# Nanobody design against a Nocardia DUF4873 domain-containing protein

Target, a DUF4873 domain-containing protein from Nocardia (possibly a single domain of it): MRRHGRPKPHHFDITVAADRHPDHDYTGPAVLDLPGAEYSVLATLTGHLDPIDGRYHWYGRLDPTETTTLPEPTRASAFLVLPGREPAAAHLTERDPWGNLRVTGIGTPPFALEA

Starting nanobody, numbered sequentially rather than by an antibody scheme: QVQLQESGGGLVQAGGSLRLSCAASGSISSSNPMGWYRQAPGKEREFVAGIYSNGISIYADSVKGRFTISRDNAKNTVYLQMNSLKPEDTAVYYCAVPLRRRNWFQYRPGDGDAYWGQGTQVTVSS

Predicted complex (target, then binder):
């Protein structure tokens, strides 16, 4: 369970210093599978079960792993594929100044959910 | 033009293993994804396994844990190691290189959606 997140310093403060950085549910190699092209990327992904719609929302960042420039976001069908996992439908939302893409999805994420 | 040559099919007892190979030649890049499909008598062609140029692979649920896809990019060759074979694995197995990026692992591609080999028969007897 990686959704707890309340922190504490030692000896002591009213706050907790035990956890000092956010966790991500997946950081590793992936394929961004678009119509007409595939891109080898480094994906940093996380998500949460949304209490309002009862669905899992996942999101993160895709970094290029080669000298290849990642494409501008489009509404074209996109899939994110992690090693040994089912391809997950994905939406590309924006490209940052460093050439990374933001990615989102709803439903079964491309990564394993911790029990 | 791309030419695909499958080999390694045959007759095998249930529980046995086979290794299929598919050599690609012609105007193909080592950056192309490659995959395997199969068609049993009276059924539609279905996705079995695919592999991207970076080695990431995907499998149909029916073969996960039993089949392993791999590739040798220097030889433009893809392999399908099939273990724990069952009578329901009996089919003609086709190698493919997709021409158009569609959800190829979710569709029955038509003849114009990929380059196809001629197929190799795999028969699993009980």
């Amino acid at each position: 369970m990686r959704r707890h997140g309340r922190p504490k310093p030692h000896h002591f403060d009213i706050t907790v210093a035990a956890d000092r950085h956010p966790d991500h549910d997946y950081t590793g190699p992936a394929v961004l599978d678009l119509p007409g092209a595939e891109y080898s990327v480094l994906a940093t992904l996380t998500g949460h079960l949304d209490p309002i719609d009862g669905r899992y929302h996942w999101y993160g960042r895709l970094d290029p792993t080669e000298t290849t420039t990642l494409p501008e976001p489009t509404r074209a069908s996109a899939f994110l594929v992690l090693p040994g996992r089912e391809p997950a439908a994905a939406h590309l939302t924006e490209r940052d100044p460093w050439g990374n893409l933001r990615v989102t999805g709803i439903g079964t994420p491309p990564f394993a959910l911790e029990a | 033009q791309v030419q695909l040559q499958e080999s390694g099919g045959g007759l095998v007892q249930a529980g046995g293993s086979l290794r299929l190979s598919c050599a690609a030649s012609g105007s193909i890049s080592s950056s192309n994804p490659m995959g395997w499909y199969r068609q049993a008598p009276g059924k539609e062609r279905e996705f079995v396994a695919g592999i991207y140029s970076n080695g990431i692979s995907i499998y149909a649920d029916s073969v996960k844990g039993r089949f392993t896809i791999s590739r040798d990019n220097a030889k433009n060759t893809v392999y399908l190691q099939m273990n724990s074979l069952k009578p329901e694995d009996t089919a003609v197995y086709y190698c493919a290189v997709p021409l158009r990026r569609r959800n190829w692992f979710q569709y029955r591609p038509g003849d114009g959606d990929a380059y196809w080999g001629q197929g190799t028969q795999v028969t699993v007897s009980s």

All structures and binding changes described here are computational predictions, not experimental observations.

## Step 1: S31K, Y52R, Q106N

In the starting nanobody, the first parent, Tyr52 in CDR2 lay against target Val31, Asp33, Glu38 and Val81 and hydrogen-bonded to Asp33. Ser31 in CDR1 grazed target Glu38, and Gln106 in CDR3 rested on target Phe79. The three swaps were predicted to weaken binding sharply, and no reliable pose emerged. Added positive charge might seem to suit these acidic residues, but perhaps could not replace the tyrosine's packing.

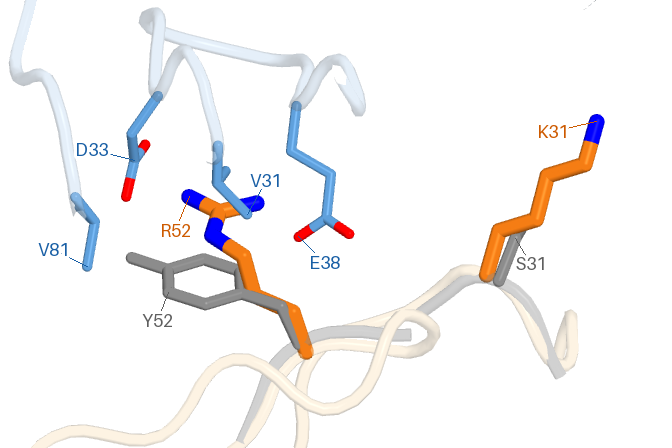
Y52R and S31K laid onto the parent's pose near target Val31, Asp33, Glu38 and Val81, with old side chains gray, new ones orange and target residues blue. Dashes in these pictures mark polar contacts in a single prediction; the text follows the consensus of the predictions, so the two can differ.

## Step 2: S31D, N54D, R101G

Ser31 lightly touched target Glu38, Asn54 in CDR2 hydrogen-bonded to target Ser40, and Arg101 in CDR3 brushed target Pro35 and Gly36. This variant ranked far worse and could not be placed with confidence. Each swap made the nanobody more negative, plausibly a poor match for a surface bearing Asp33 and Glu38.

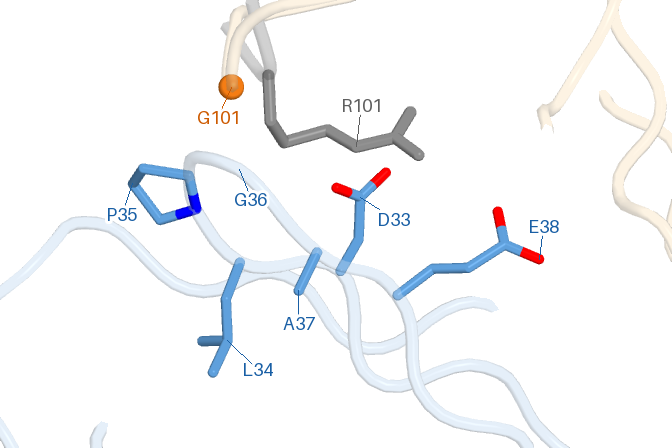
R101G laid onto the parent's pose beside target residues Asp33 through Glu38.

## Step 3: R101I

Arg101, with its faint contact to the target's Pro35 and Gly36 loop, was now changed alone. Predicted binding was greatly reduced, and the pose became uncertain. So light a contact does not explain the loss, though the arginine's charge or its influence on CDR3 shape may have mattered.

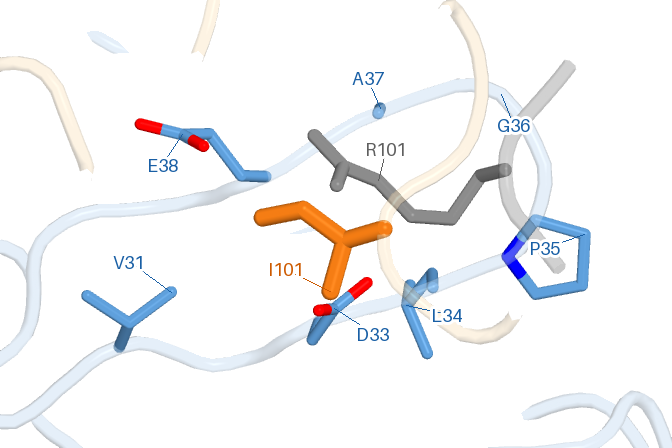
R101I laid onto the parent's pose near target Asp33, Pro35, Gly36 and Glu38.

## Step 4: F105L

Phe105 in CDR3 sat against target Phe79 and Pro87. Leucine was predicted to impair binding severely and gave no dependable pose. Aromatic rings pack well against both phenylalanine and proline, and this parent probably relied on a ring to cover that patch.

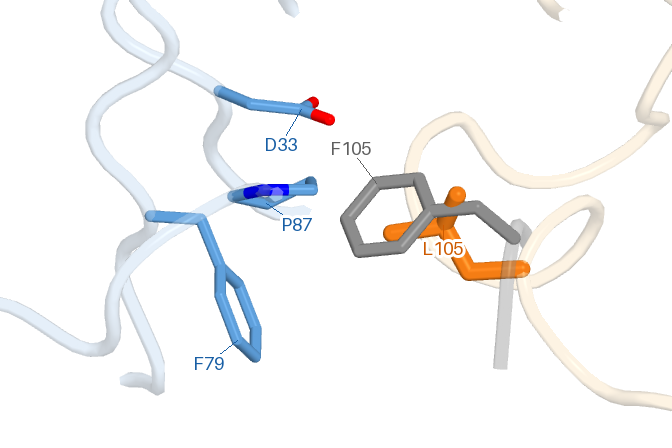
F105L with target Asp33, Phe79 and Pro87.

## Step 5: P33L, I56M, R101S

Ile56 in CDR2 nestled among target Pro29, Ala30, Val31, Val81 and Pro83. The nanobody's Pro33, in CDR1, only skimmed target Glu38, as Arg101 did target Pro35 and Gly36. The variant ranked worse, with no well-defined pose. Flexible methionine may have fitted the nonpolar patch less neatly, but losing Arg101 could also account for the result.

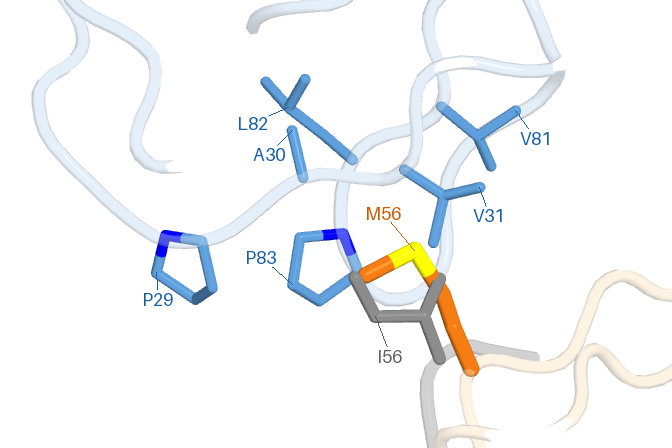
I56M among target Pro29, Ala30, Val31, Val81 and Pro83.

## Step 6: Y52H, I56M, S57Y

All three swaps fell in CDR2. Tyr52 spanned target Val31, Asp33, Glu38 and Val81, Ile56 covered the neighboring nonpolar patch, and Ser57 just reached target Gly84. Predicted binding dropped steeply, and the model found no convincing placement. Altering two main packing residues while adding bulk beside them may have disrupted the loop's fit.

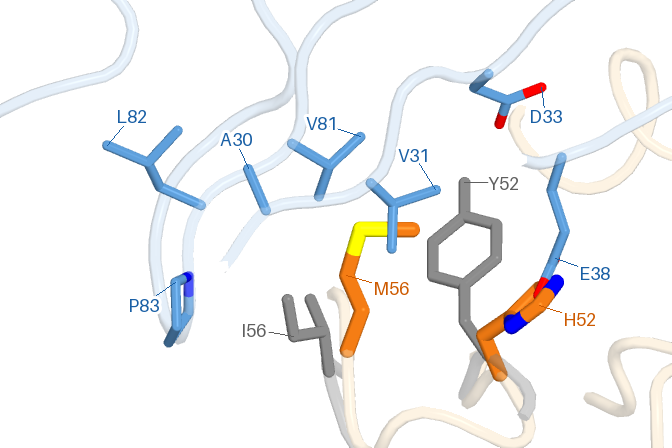
I56M and Y52H laid onto the parent's pose near target Val31, Asp33, Glu38, Val81 and Pro83.

## Step 7: N54D

Asn54, hydrogen-bonded to target Ser40, was exchanged for a residue of nearly the same shape. The swap was predicted to weaken binding greatly, and left the pose unresolved. Aspartate lacks the amide's hydrogen-bond donor and brings negative charge toward the strand carrying target Glu38, either of which could be responsible.

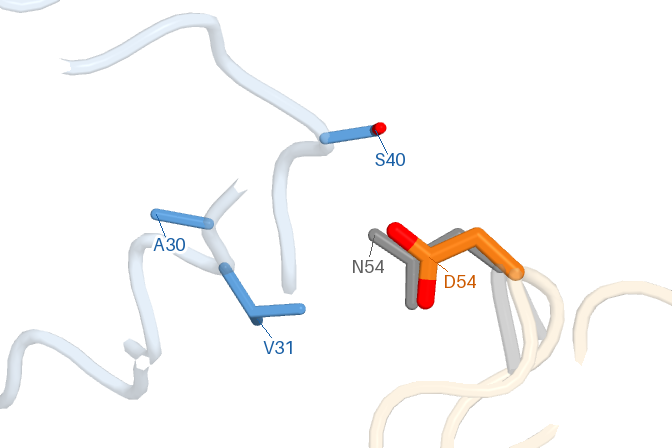
N54D laid onto the parent's pose by target Ala30, Val31 and Ser40.

## Step 8: N103F

Asn103 in CDR3 leaned on target Phe79. With phenylalanine there, predicted binding was improved, and this design became the parent. The ring kept the Phe79 contact and extended to target Asp33, Leu34, Pro35 and Ser77, probably burying surface that the small polar side chain had left open. In this model the nanobody's Arg101 also formed a salt bridge with target Glu38.

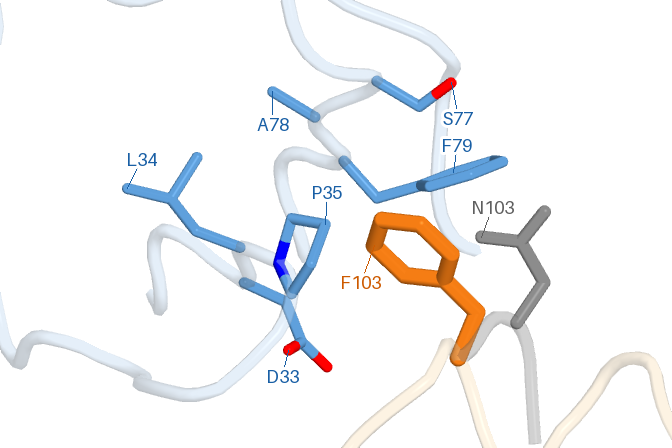
N103F with target Asp33, Leu34, Pro35, Ser77 and Phe79.

## Step 9: I56L

In the new parent, Ile56 contacted target Pro29, Ala30, Val31 and Pro83. Its isomer leucine ranked far worse. Leu56 reached target Val81 but left Pro29, and Arg101 lost its salt bridge to target Glu38. New backbone hydrogen bonds, from the nanobody's Ser53 to target Glu38 and from its Arg100 to target Gly36, did not compensate. The patch may favor isoleucine's branching, though the contacts hardly explain so large a change.

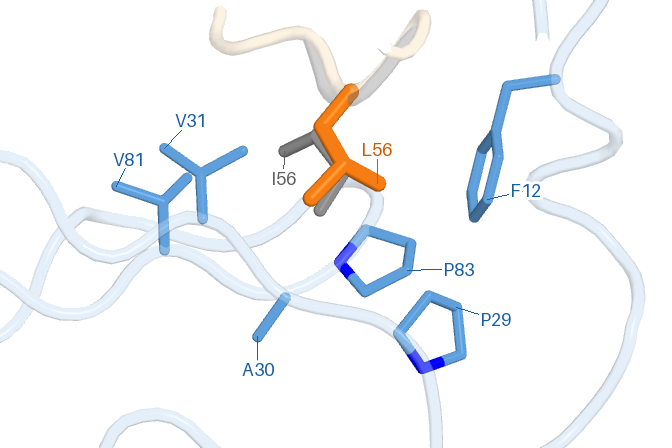
I56L, with the old binder laid onto the new pose, near target Pro29, Ala30, Val31, Val81 and Pro83.

## Step 10: Q106R

Gln106 rested against target Phe79. Arginine in its place was predicted to impair binding, so the parent was kept. Arg106 still lay on Phe79, and the nanobody's Ser57 gained a backbone hydrogen bond with target Gly84. These contacts do not account for the decline, although the new charge did find no acidic partner.

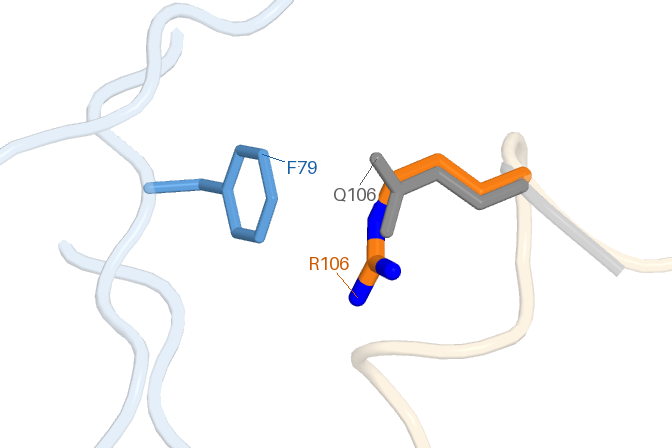
Q106R beside target Phe79.

## Step 11: P33G, Y52L, R101S

The nanobody's Pro33, Tyr52 and Arg101 all touched target Glu38, with Arg101 supplying the salt bridge and also contacting target Gly36. Tyr52 retained its packing and its hydrogen bond to target Asp33. Predicted binding was much reduced, and no trustworthy pose remained. Leucine and serine could not reproduce that hydrogen bond and salt bridge, a likely contribution, though no swap was isolated.

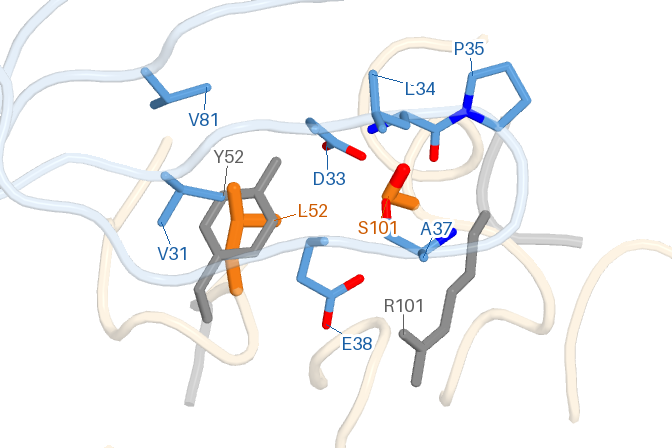
R101S and Y52L laid onto the parent's pose near target Val31, Asp33, Glu38 and Val81.

## Step 12: P33G, Y59G, F105V

The nanobody's Pro33 pressed against target Glu38, Tyr59 in CDR2 had no consistent target contact, and Phe105 covered target Phe79 and Pro87. Together the swaps were predicted to strengthen binding, and all three joined N103F in the new parent.

The pose shifted. Gly33, which has the backbone NH that proline lacks, made a backbone hydrogen bond to target Glu38, as did the nanobody's Ser53. Its Ile58 gained target Val81, and its Arg102 bonded to the backbone of target Asp33. Neither Gly59 nor Val105 held a steady contact, Arg101 lost its salt bridge, and Gln106 left target Phe79. Trp104 in CDR3 lay on target Phe79 and Pro87, which may explain why the ring at 105 was dispensable here but not in step 4. No single swap can be given the credit.

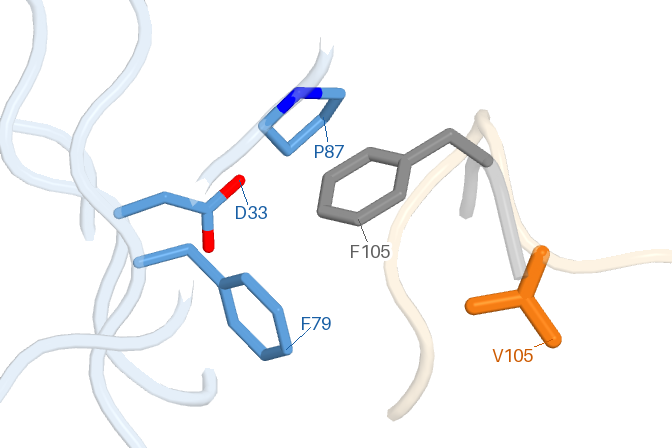
F105V with target Asp33, Phe79 and Pro87.

## Step 13: G33P, N54L, R102D

Gly33 bonded through its backbone to target Glu38, and Asn54 both touched and hydrogen-bonded to target Ser40. Arg102 in CDR3 formed a salt bridge with target Asp33, hydrogen-bonded to the Asp33 backbone and to Ser77, and lay along Phe79. The variant ranked far worse and had no credible pose. All three swaps removed hydrogen-bond donors, and Asp102 would probably repel target Asp33.

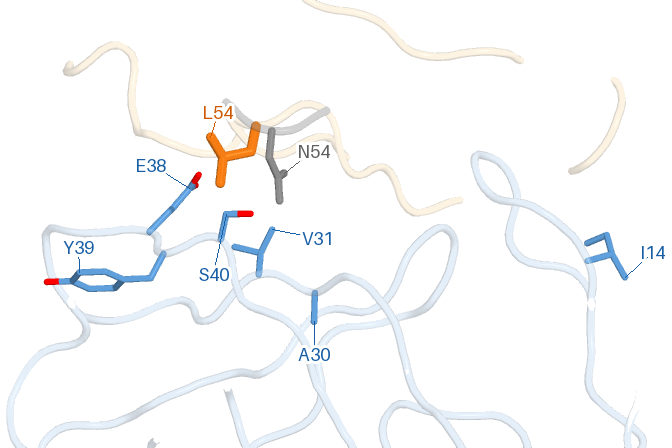
N54L near target Val31, Glu38 and Ser40.

## Step 14: G33P, N54S, R102S

The same nanobody positions, facing target Glu38, Ser40 and Asp33 respectively, now received proline and two serines. This combination was predicted to impair binding heavily. In a shifted pose, Pro33 and Ser54 made only glancing contacts, and Ile58 lost target Val81. Ser102 kept a hydrogen bond to target Asp33 but nothing else, suggesting that a short polar side chain was a poor substitute for arginine.

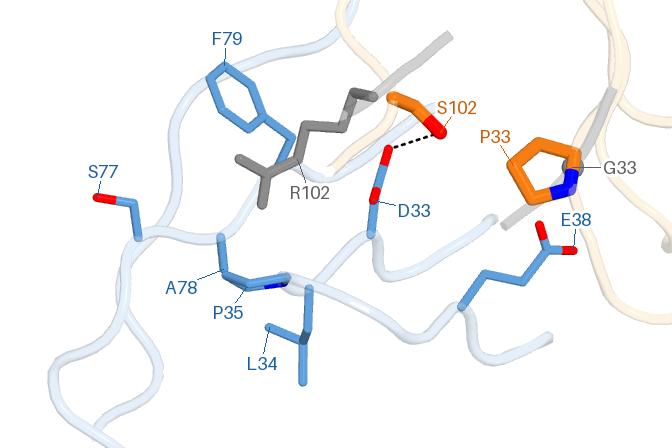
R102S and G33P with target Asp33, Glu38, Ser77 and Phe79.

## Step 15: R102S

Arg102, which linked target Asp33, Ser77 and Phe79, was replaced on its own. Predicted binding fell sharply, and the model could not settle on a pose. This swap was thus sufficient for a large predicted loss, probably because serine has neither the charge nor the reach to join those residues.

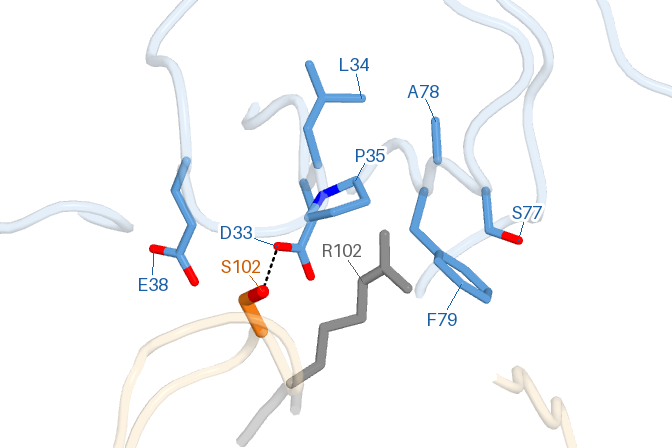
R102S near target Asp33, Ser77 and Phe79.

## Step 16: W104L

Trp104 lay across target Phe79 and Pro87. Leucine was predicted to weaken binding markedly. The pose moved, leaving Leu104 only brushing target Asp33. Val105 picked up target Pro87, but Ile58 lost target Val81, and Arg102 lost its packing and backbone hydrogen bond at target Asp33. The broad indole ring probably helped hold those other contacts in place.

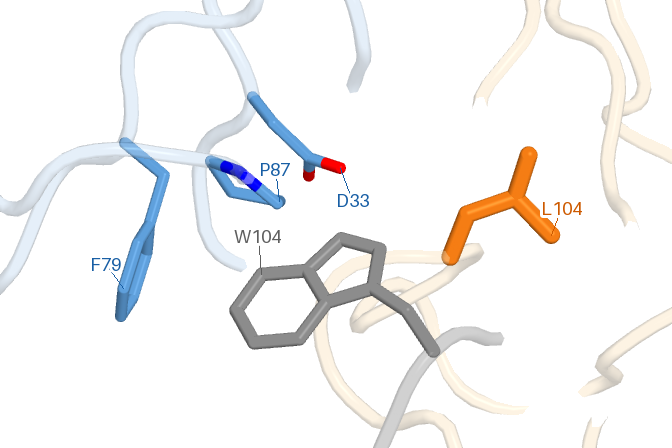
W104L with target Asp33, Phe79 and Pro87.

## Step 17: S31R, Y52K, R102Q

In this parent, Ser31 hydrogen-bonded to the backbone of target Gly36 and touched Ala37. Tyr52 and Arg102 both engaged target Asp33 while packing on nearby residues. The variant ranked far worse, without a reliable pose. Glutamine could not form the salt bridge, and basic residues at 31 and 52 may have been the wrong shape despite the acidic surroundings.

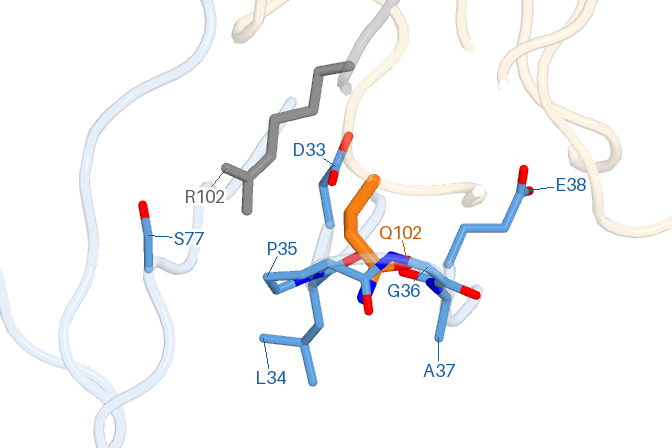
R102Q laid onto the parent's pose near target Asp33, Glu38 and Ser77.

## Step 18: N32L, Y52H, I58V

Asn32 in CDR1 grazed target Gly36 and Glu38, Tyr52 covered target Val31, Asp33, Glu38 and Val81, and Ile58 in CDR2 contacted target Val81 and Pro87. Predicted binding was strongly reduced, and the placement was uncertain. Shorter side chains at 52 and 58 may have loosened packing around Val81, though N32L could also have contributed.

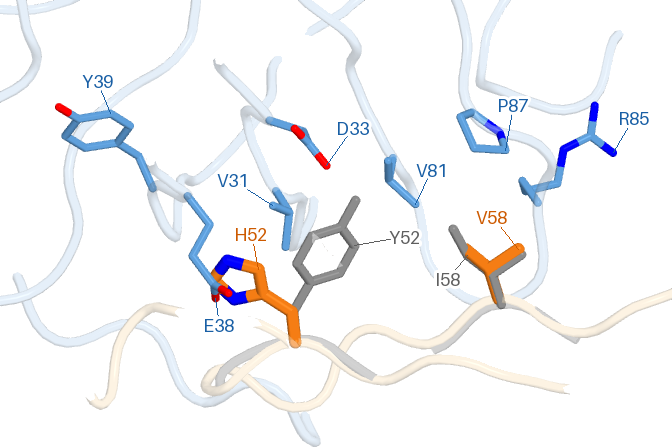
Y52H and I58V laid onto the parent's pose near target Val31, Asp33, Glu38, Val81 and Pro87.

## The final design

The best design came from step 12 and carried P33G, Y59G, N103F and F105V. It ranked far better than the start, with a moderately confident predicted interface.

Final sequence: QVQLQESGGGLVQAGGSLRLSCAASGSISSSNGMGWYRQAPGKEREFVAGIYSNGISIGADSVKGRFTISRDNAKNTVYLQMNSLKPEDTAVYYCAVPLRRRFWVQYRPGDGDAYWGQGTQVTVSS

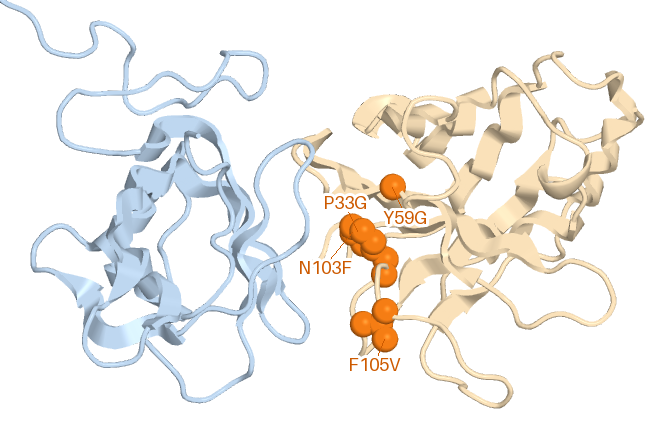
The whole final complex, with the target pale blue, the binder pale orange and side chains that differ from the start as orange spheres.

## What this target wants

The predictions favor pairing hydrogen-bond donors and positive charge with target Asp33 and Glu38, while covering the nonpolar surface alongside. In CDR3, they favor a long basic side chain, Arg102, reaching target Asp33 and Ser77, and a large aromatic, Trp104, over target Phe79 and Pro87. Single swaps support both. Phenylalanine at 103 improved predicted binding when introduced, though it was not among the final pose's main contacts.

In CDR2, single swaps on earlier parents favor isoleucine at 56, against target Pro29, Ala30, Val31 and Pro83, and a neutral amide at 54, facing target Ser40. Tyr52 offered both packing and a hydrogen bond to target Asp33. Every variant replacing it ranked far worse, but always with other swaps present. Ile58 covered target Val81 and Pro87, while small residues (Ser31, Gly33 and Ser53) hydrogen-bonded at target Gly36 and Glu38. Framework Lys64 paired with target Glu86, and the like-charged Asp61 nearby was never varied.

The predictions argue against adding acidic residues to this face, shortening Arg102, or leaving target Phe79 and Pro87 without an aromatic partner. They also caution against assuming that a conservative swap such as I56L, or the loss of a lightly touching residue such as Arg101, is harmless. Because the contacts changed with the pose, each preference is best supported in the parent where it was tested.